# An antibody interface on a phage tail assembly protein

A proline sits in the middle of a surface loop, flanked by acidic residues, on this phage tail assembly protein from Alphaproteobacteria. An antibody Fv was modelled against that site, and each variant was compared with the template, the best design up to that point. Every structure and every effect on binding described here was predicted by computer rather than measured.

Target sequence: MTDKTEDKTAPASAAPAGVKTVTLPSSGKVATIRKGKGKDMRLAARHVNPAQDPIGYAMALAAQLTEIDGNPVLPEELDEMEMDDVGAIMSALPGKSLPQEMLSRS

Starting Fv: VH: EVQLVQSGAEVKKPGSSVKVSCKASGYSLRTSLISWVRQAPGQGLEWMGVINPYYGYLNYAQKFQGRVTITADESTSTAYMELSSLRSEDTAVYYCARWDAPLSNSEIYWGQGTLVTVSS VL: NFMLTQPHSVSESPGKTVTISCTRSSGSIGLTNVQWYQQRPGSAPTTVIYENNKRASGVPDRFSGSIDSSSNSASLTISGLKTEDEADYYCQSKELFNNAMVFGGGTKLTVL

Predicted complex (target, then binder):
Amino acid sequence: MTDKTEDKTAPASAAPAGVKTVTLPSSGKVATIRKGKGKDMRLAARHVNPAQDPIGYAMALAAQLTEIDGNPVLPEELDEMEMDDVGAIMSALPGKSLPQEMLSRS
Amino acid sequence: EVQLVQSGAEVKKPGSSVKVSCKASGYSLRTSLISWVRQAPGQGLEWMGVINPYYGYLNYAQKFQGRVTITADESTSTAYMELSSLRSEDTAVYYCARWDAPLSNSEIYWGQGTLVTVSS
Amino acid sequence: NFMLTQPHSVSESPGKTVTISCTRSSGSIGLTNVQWYQQRPGSAPTTVIYENNKRASGVPDRFSGSIDSSSNSASLTISGLKTEDEADYYCQSKELFNNAMVFGGGTKLTVL
């Protein structure tokens, strides 16, 4: 897969390297999760301040990187999903995407 | 009810540009994935590009890369497509198509179409 | 990159059933959702099927959609054909993450 800023490399194409596929345990739907880039973190931070709402930031980033049954999702849609399904998506995300230090400051 | 209302028909000279608008009634563009699709006379549907302001992506079909610019204005719920360096082959009906994902079904809605005629 | 292939035209008598096929050239048909659009002459396309098999608002029960993994295809089935069903029908899928729409070439349905 190419992303929106890297379309110079190829025409739009089928499931590229680095895309994970996860069958969601509760819904049975298929999640596809791409690798992120720094711009995805910056975009998620534009929507949710990770220092004030680290869980909301993690949800925004998950939504940024995930499609379900080939459809984009919003963080609000993740709020309505079964916890096991959200957990499966979160487990498939790139490591170190969530700033753990913010959670420990409470 | 979702409605997409596009700007009116235009007649253009070769080498000029056209900017077509697509206003969404009743919903915010924040939740929308807006594609632009054209149809030349007697031809099939041809995808031109897509914008989603919330996810921060904007993607163009390679055929139109460098000539097409797609933008959105959330305050007016309006998306725009501008095609430059027009040629007679660009004569077509231009459609916007919207997917509205969050908390609703993913049914796709079409604008009424905008005829752009490019003639010398 | 993939292509969607549809028959050029199909015809059938009123009251009968027609099936329009849509075959995907590479990658699984089930990887992303398939939509079906109806376009009457001089009109914008309208959605009849979305998410493989869901009918759009106001679409009668005689329209149905399905996918078949073994043939890597989607199908639009119209039962109880009426003369108003005469139109062009397009299948559509998309590429992951870049959201490029991929359209079939369209099928002209004639109701004789």

Antibody residues are marked HC (heavy chain) or LC (light chain) and numbered sequentially along each chain. Unmarked residues belong to the target.

## The light-chain loops and the target's strands

LC L96D, in CDR-L3, was predicted to be damaging. The leucine had rested against Thr32 on a target strand, and with aspartate the complex could not be modelled reliably. A short, charged side chain was probably a poor substitute for that nonpolar contact.

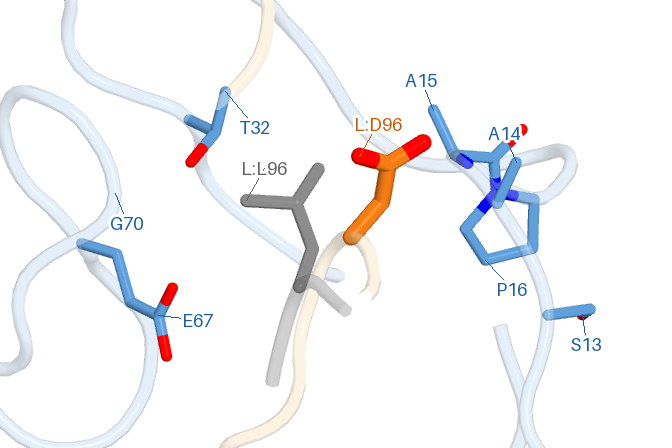
LC L96D is overlaid on the template's pose near Pro16, Thr32 and Glu67, with the old side chain gray, the new one orange and target residues blue. Here and below, any dashes link polar atoms that lie close in one sampled model; the text follows the consensus of the predictions, so the two can differ.

Predicted affinity was lower with LC F97L. The phenylalanine had lain across Val19, Thr32, Ile33, Arg34, Thr66 and Glu67, its backbone hydrogen-bonded to Glu67. Leucine gave no dependable pose, suggesting that this template relied on the broad ring.

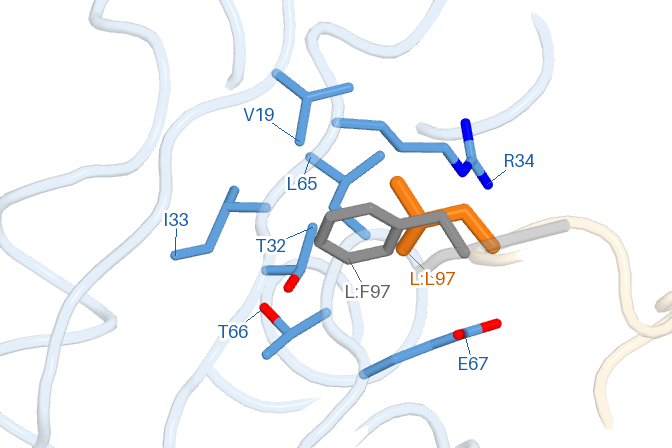
LC F97L is shown with Val19, Thr32, Arg34 and Glu67.

LC T32S, in CDR-L1, scored above the template and was carried forward. Threonine had pressed against Gly70, whereas serine only grazed Asp69 and Gly70. A backbone-to-backbone hydrogen bond formed between LC Leu31 and Gly70, although LC Asn33 lost its side-chain bond to Asp69 and HC Tyr54 left Pro75. Removing a methyl group may have let the two backbones approach more comfortably.

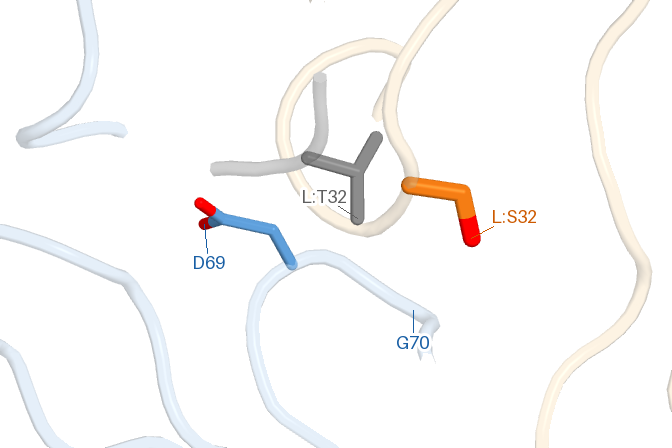
LC T32S is shown beside Asp69 and Gly70.

## CDR-L3 and its neighbours along the acidic stretch

Together, HC L103E and LC N33D were predicted to be severely deleterious. In CDR-H3, the leucine had contacted Ile68 and Glu77, while the asparagine had lain against Asp69. No reliable pose remained. Both mutations put negative charge beside target carboxylates, so repulsion was plausible, but their effects could not be separated.

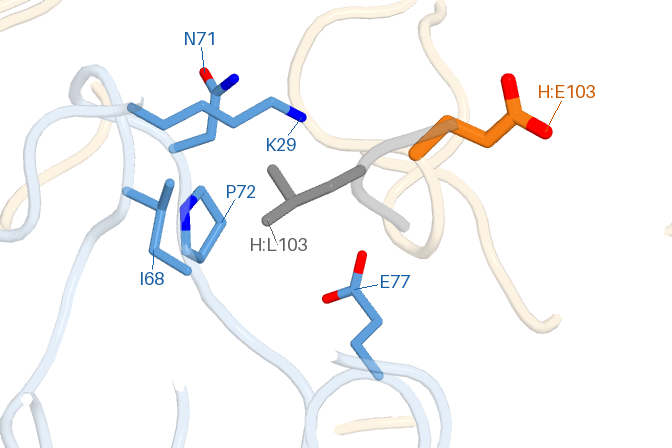
HC L103E is overlaid on the template's pose near Ile68, Pro72 and Glu77.

LC L96K scored far below the template. Leucine's contacts with Pro16 and Thr32 gave way to an uncertain pose. Since both charges had now fared poorly here, the position appeared to prefer a nonpolar side chain.

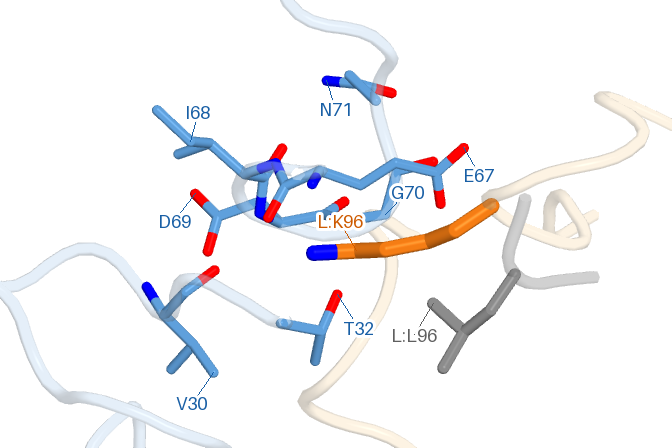
LC L96K is overlaid on the template's pose near Val30, Thr32 and Glu67.

Combining LC K94L with LC F97Y made predicted affinity much lower. The lysine had hydrogen-bonded to Asn71, and the phenylalanine had covered the patch around Val19 and Thr32. The variant could not be placed with confidence, perhaps because of the lost hydrogen-bond donor, the added hydroxyl, or both.

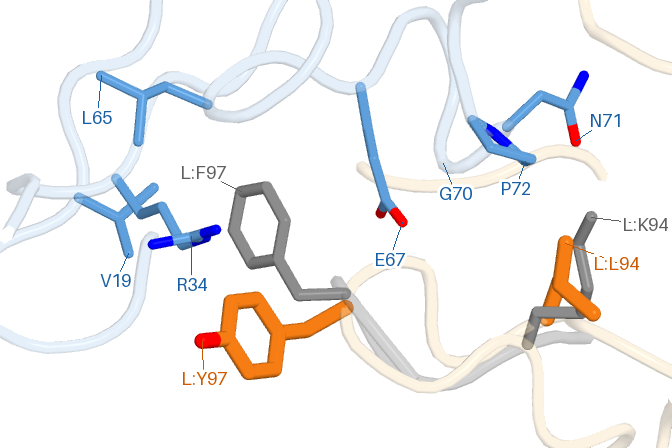
LC K94L and LC F97Y are overlaid on the template's pose near Val19, Arg34, Glu67 and Asn71.

LC N98F was predicted to be highly damaging. The asparagine had no persistent target contact, and the variant had no convincing pose. The contacts did not explain this result, though a change in the shape of CDR-L3 was possible.

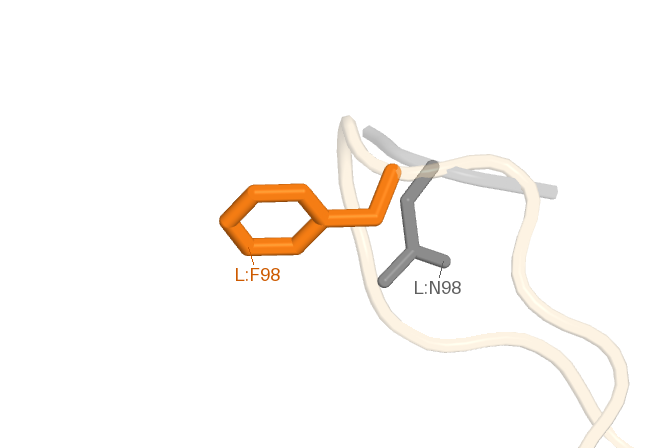
LC N98F is shown with no target residue near enough to draw.

## The heavy-chain loops around Pro72

HC R30Y, in CDR-H1, scored below the template. Arginine had formed a salt bridge with Glu76, and tyrosine found no lasting partner. Although HC Tyr54 regained Pro75, this apparently did not offset the lost charge pair.

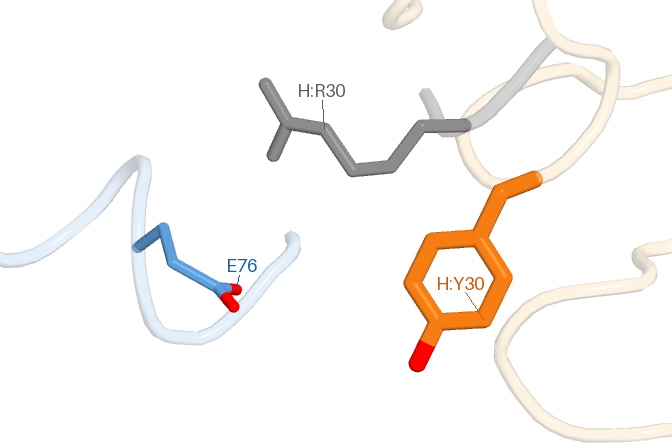
HC R30Y is shown with Glu76.

The CDR-H3 mutation HC W99R was predicted to be neutral and was not kept. Tryptophan only brushed Asn71 in this template, as did arginine, which may explain why such different side chains were interchangeable. Elsewhere, HC Tyr54 reached His47 and HC Tyr57 reached Pro72, while HC Leu103 left Ile68.

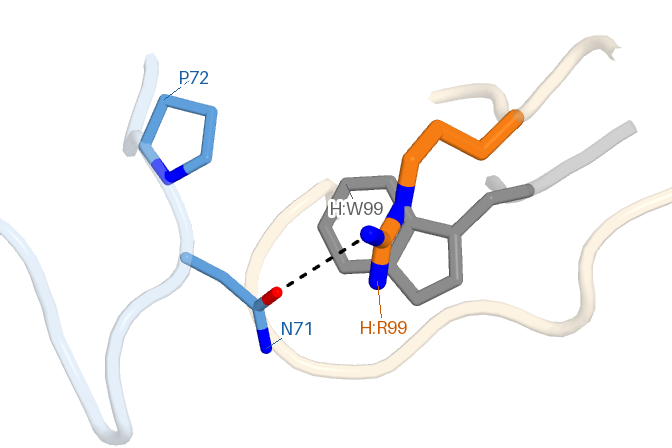
HC W99R is shown beside Asn71 and Pro72.

With HC N52L, in CDR-H2, predicted affinity was much higher, and the variant became the template. Asparagine had made no stable contact, but leucine settled against Pro72. Proline's ring offers a nonpolar face, which probably suited a hydrocarbon better than an amide. HC Tyr54 also gained His47 and Pro75, and HC Tyr55 traded Leu74 for Gln64, although HC Leu103 no longer packed against Ile68 and Glu77.

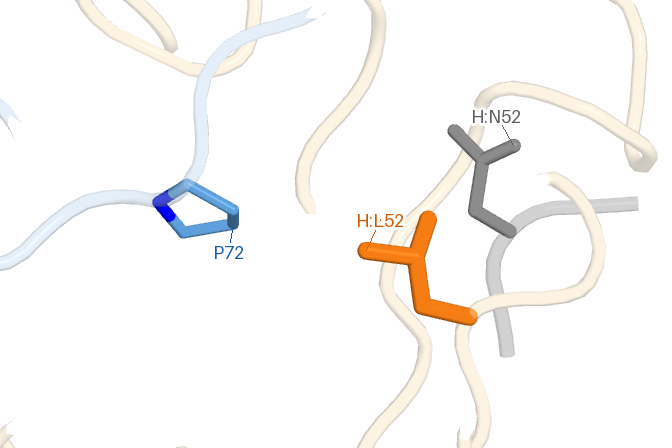
HC N52L is shown with Pro72.

HC S104K with LC N33S left predicted affinity about the same, and neither was retained. Lysine gave up the hydrogen bonds that HC Ser104 had made with Asn71 and Glu77. LC Ser33 kept the backbone bond to Asp69, which requires no particular side chain. New packing of HC Trp99 against Asn71 and Pro72 may have balanced the losses along CDR-H3.

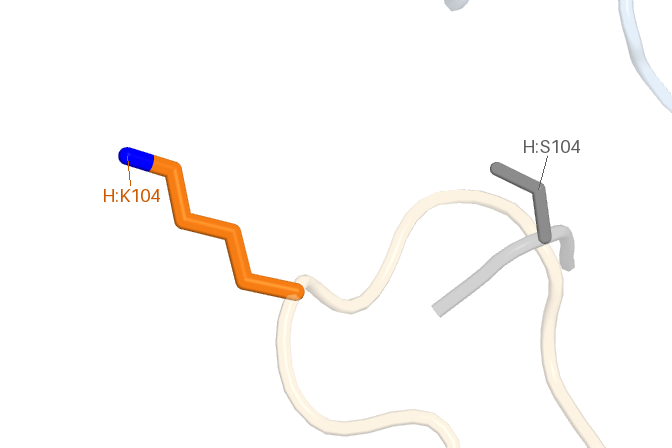
HC S104K is shown with the template overlaid on the variant's pose and no target residue near enough to draw.

## CDR-H2 and CDR-L3 on the flanks of the site

The pairing of HC G56E and LC F97L was predicted to be advantageous, and both entered the template. Where glycine had lacked a steady contact, glutamate lay against Leu43 and formed a salt bridge with Arg46 on a target helix. LC Leu97 lost the ring's contacts with Ile33 and Thr66 but kept the rest, including the backbone bond to Glu67. Because LC F97L alone had scored below an earlier template, the glutamate was the likelier source of the gain, although it was never tested separately.

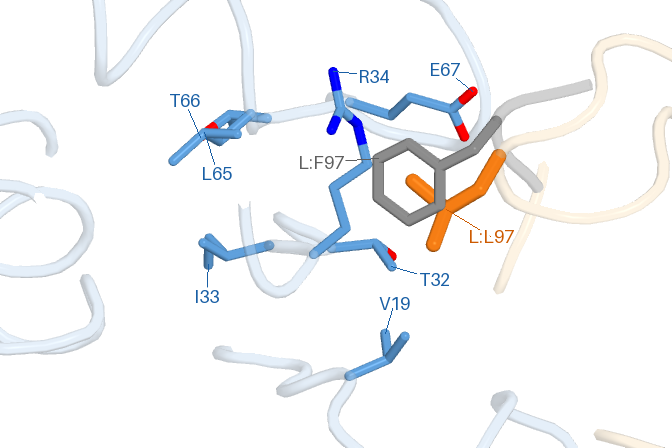
LC F97L is shown among Val19, Thr32, Ile33, Arg34, Thr66 and Glu67.

A variant carrying HC Y55F and LC N99F scored far below the template. The tyrosine had leaned on Gln64 and hydrogen-bonded to the Val73 backbone, while the asparagine had skimmed Glu67, Gly70 and Pro72. No trustworthy pose emerged. Either losing the hydroxyl or crowding the target loop with a new ring could have been responsible.

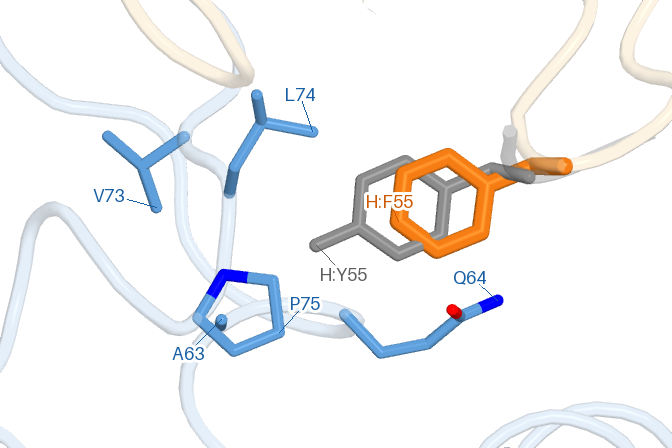
HC Y55F is overlaid on the template's pose near Gln64, Val73 and Leu74.

## The surfaces around Leu74 and Val19

HC A101K plus LC G30E was predicted to be deleterious. Alanine had scarcely reached Leu74, whereas lysine packed against it and formed a salt bridge with Glu76. LC Glu30, like the glycine before it, lightly touched Val30 and Asp69. The pose shifted, however, and HC Leu103 left Pro72 and Leu74. That displacement, or an acid placed near Asp69, may have outweighed the new salt bridge.

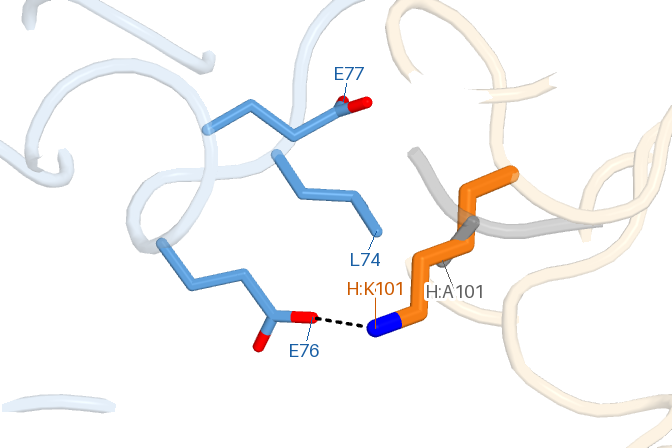
HC A101K is shown with Leu74, Glu76 and Glu77.

LC L97Y lowered predicted affinity. Tyrosine preserved leucine's contacts and added hydrogen bonds to the backbones of Thr32, Ile33, Arg34 and Leu65, so the contacts did not account for the decline. One possibility was that these bonds failed to repay the cost of stripping water from the hydroxyl.

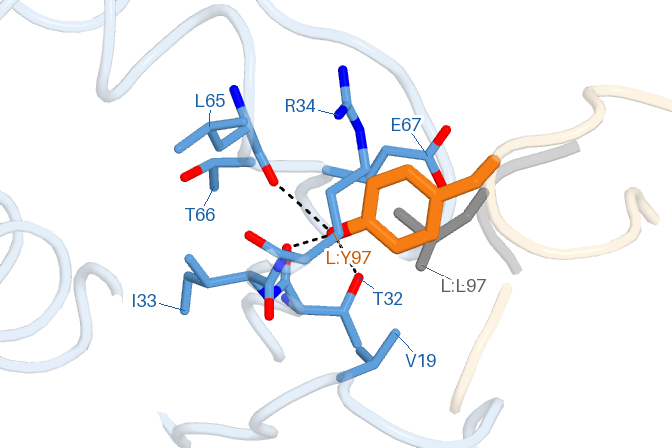
LC L97Y is shown with Val19, Thr32, Ile33, Arg34 and Leu65.

Introduced together, HC R30H and HC L103R scored below the template. HC Arg30 had by then only a glancing contact with His47, and histidine held none. HC Leu103 had covered Pro72 and Leu74 and bonded through its backbone to Glu77, but its replacement merely grazed Glu77 in a shifted pose. Lost nonpolar packing was a plausible cause, though neither mutation was isolated.

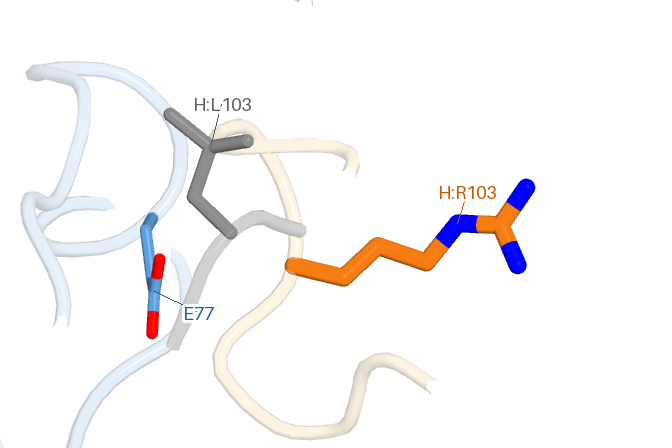
HC L103R is shown near Glu77, with the template overlaid on the variant's pose.

Predicted affinity was far lower for HC L33F with HC E56Q. Phenylalanine kept leucine's contact with Pro72 and added Leu74. Glutamine, lacking a charge, lost the salt bridge and only brushed Leu43 and Arg46. The pose moved, taking HC Leu103 off Pro72 and Leu74. Both the larger ring and the missing charge may have contributed.

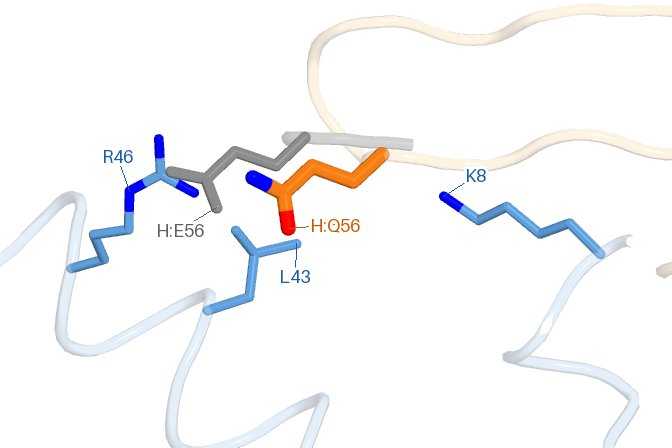
HC E56Q is shown with Lys8, Leu43 and Arg46.

## The whole interface

The best design carried LC T32S, HC N52L, HC G56E and LC F97L. It scored far above the starting Fv, and its interface was predicted with confidence.

Final Fv: VH: EVQLVQSGAEVKKPGSSVKVSCKASGYSLRTSLISWVRQAPGQGLEWMGVILPYYEYLNYAQKFQGRVTITADESTSTAYMELSSLRSEDTAVYYCARWDAPLSNSEIYWGQGTLVTVSS VL: NFMLTQPHSVSESPGKTVTISCTRSSGSIGLSNVQWYQQRPGSAPTTVIYENNKRASGVPDRFSGSIDSSSNSASLTISGLKTEDEADYYCQSKELLNNAMVFGGGTKLTVL

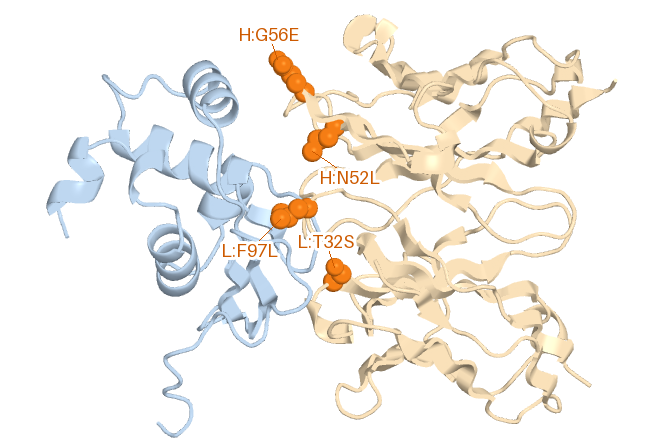
The final complex is shown with the target pale blue, the Fv pale orange and the side chains that differ from the start as orange spheres.

The predictions favored nonpolar cover for Pro72 and Leu74, supplied by HC Leu33, HC Leu52 and HC Leu103, with HC Thr31 and HC Tyr54 alongside. Around this core they favored matched polar partners: acidic HC Glu56 opposite Arg46, HC Tyr55 bonding to the Val73 backbone, and LC Lys94 bonding to Asn71. Of these positions, only HC 52 was tested alone. On the light chain, they favored a small serine at LC 32, a nonpolar leucine at LC 96, and a hydrophobic side chain without a hydroxyl at LC 97, where leucine sufficed in the template containing HC Glu56.

The same predictions argued against charge at LC 96, an aromatic ring at LC 98 and tyrosine in place of HC Arg30. Less directly, they disfavored acids facing Asp69 or Glu77 and a charged replacement for HC Leu103. Extra hydrogen bonds or salt bridges did not by themselves ensure higher predicted affinity.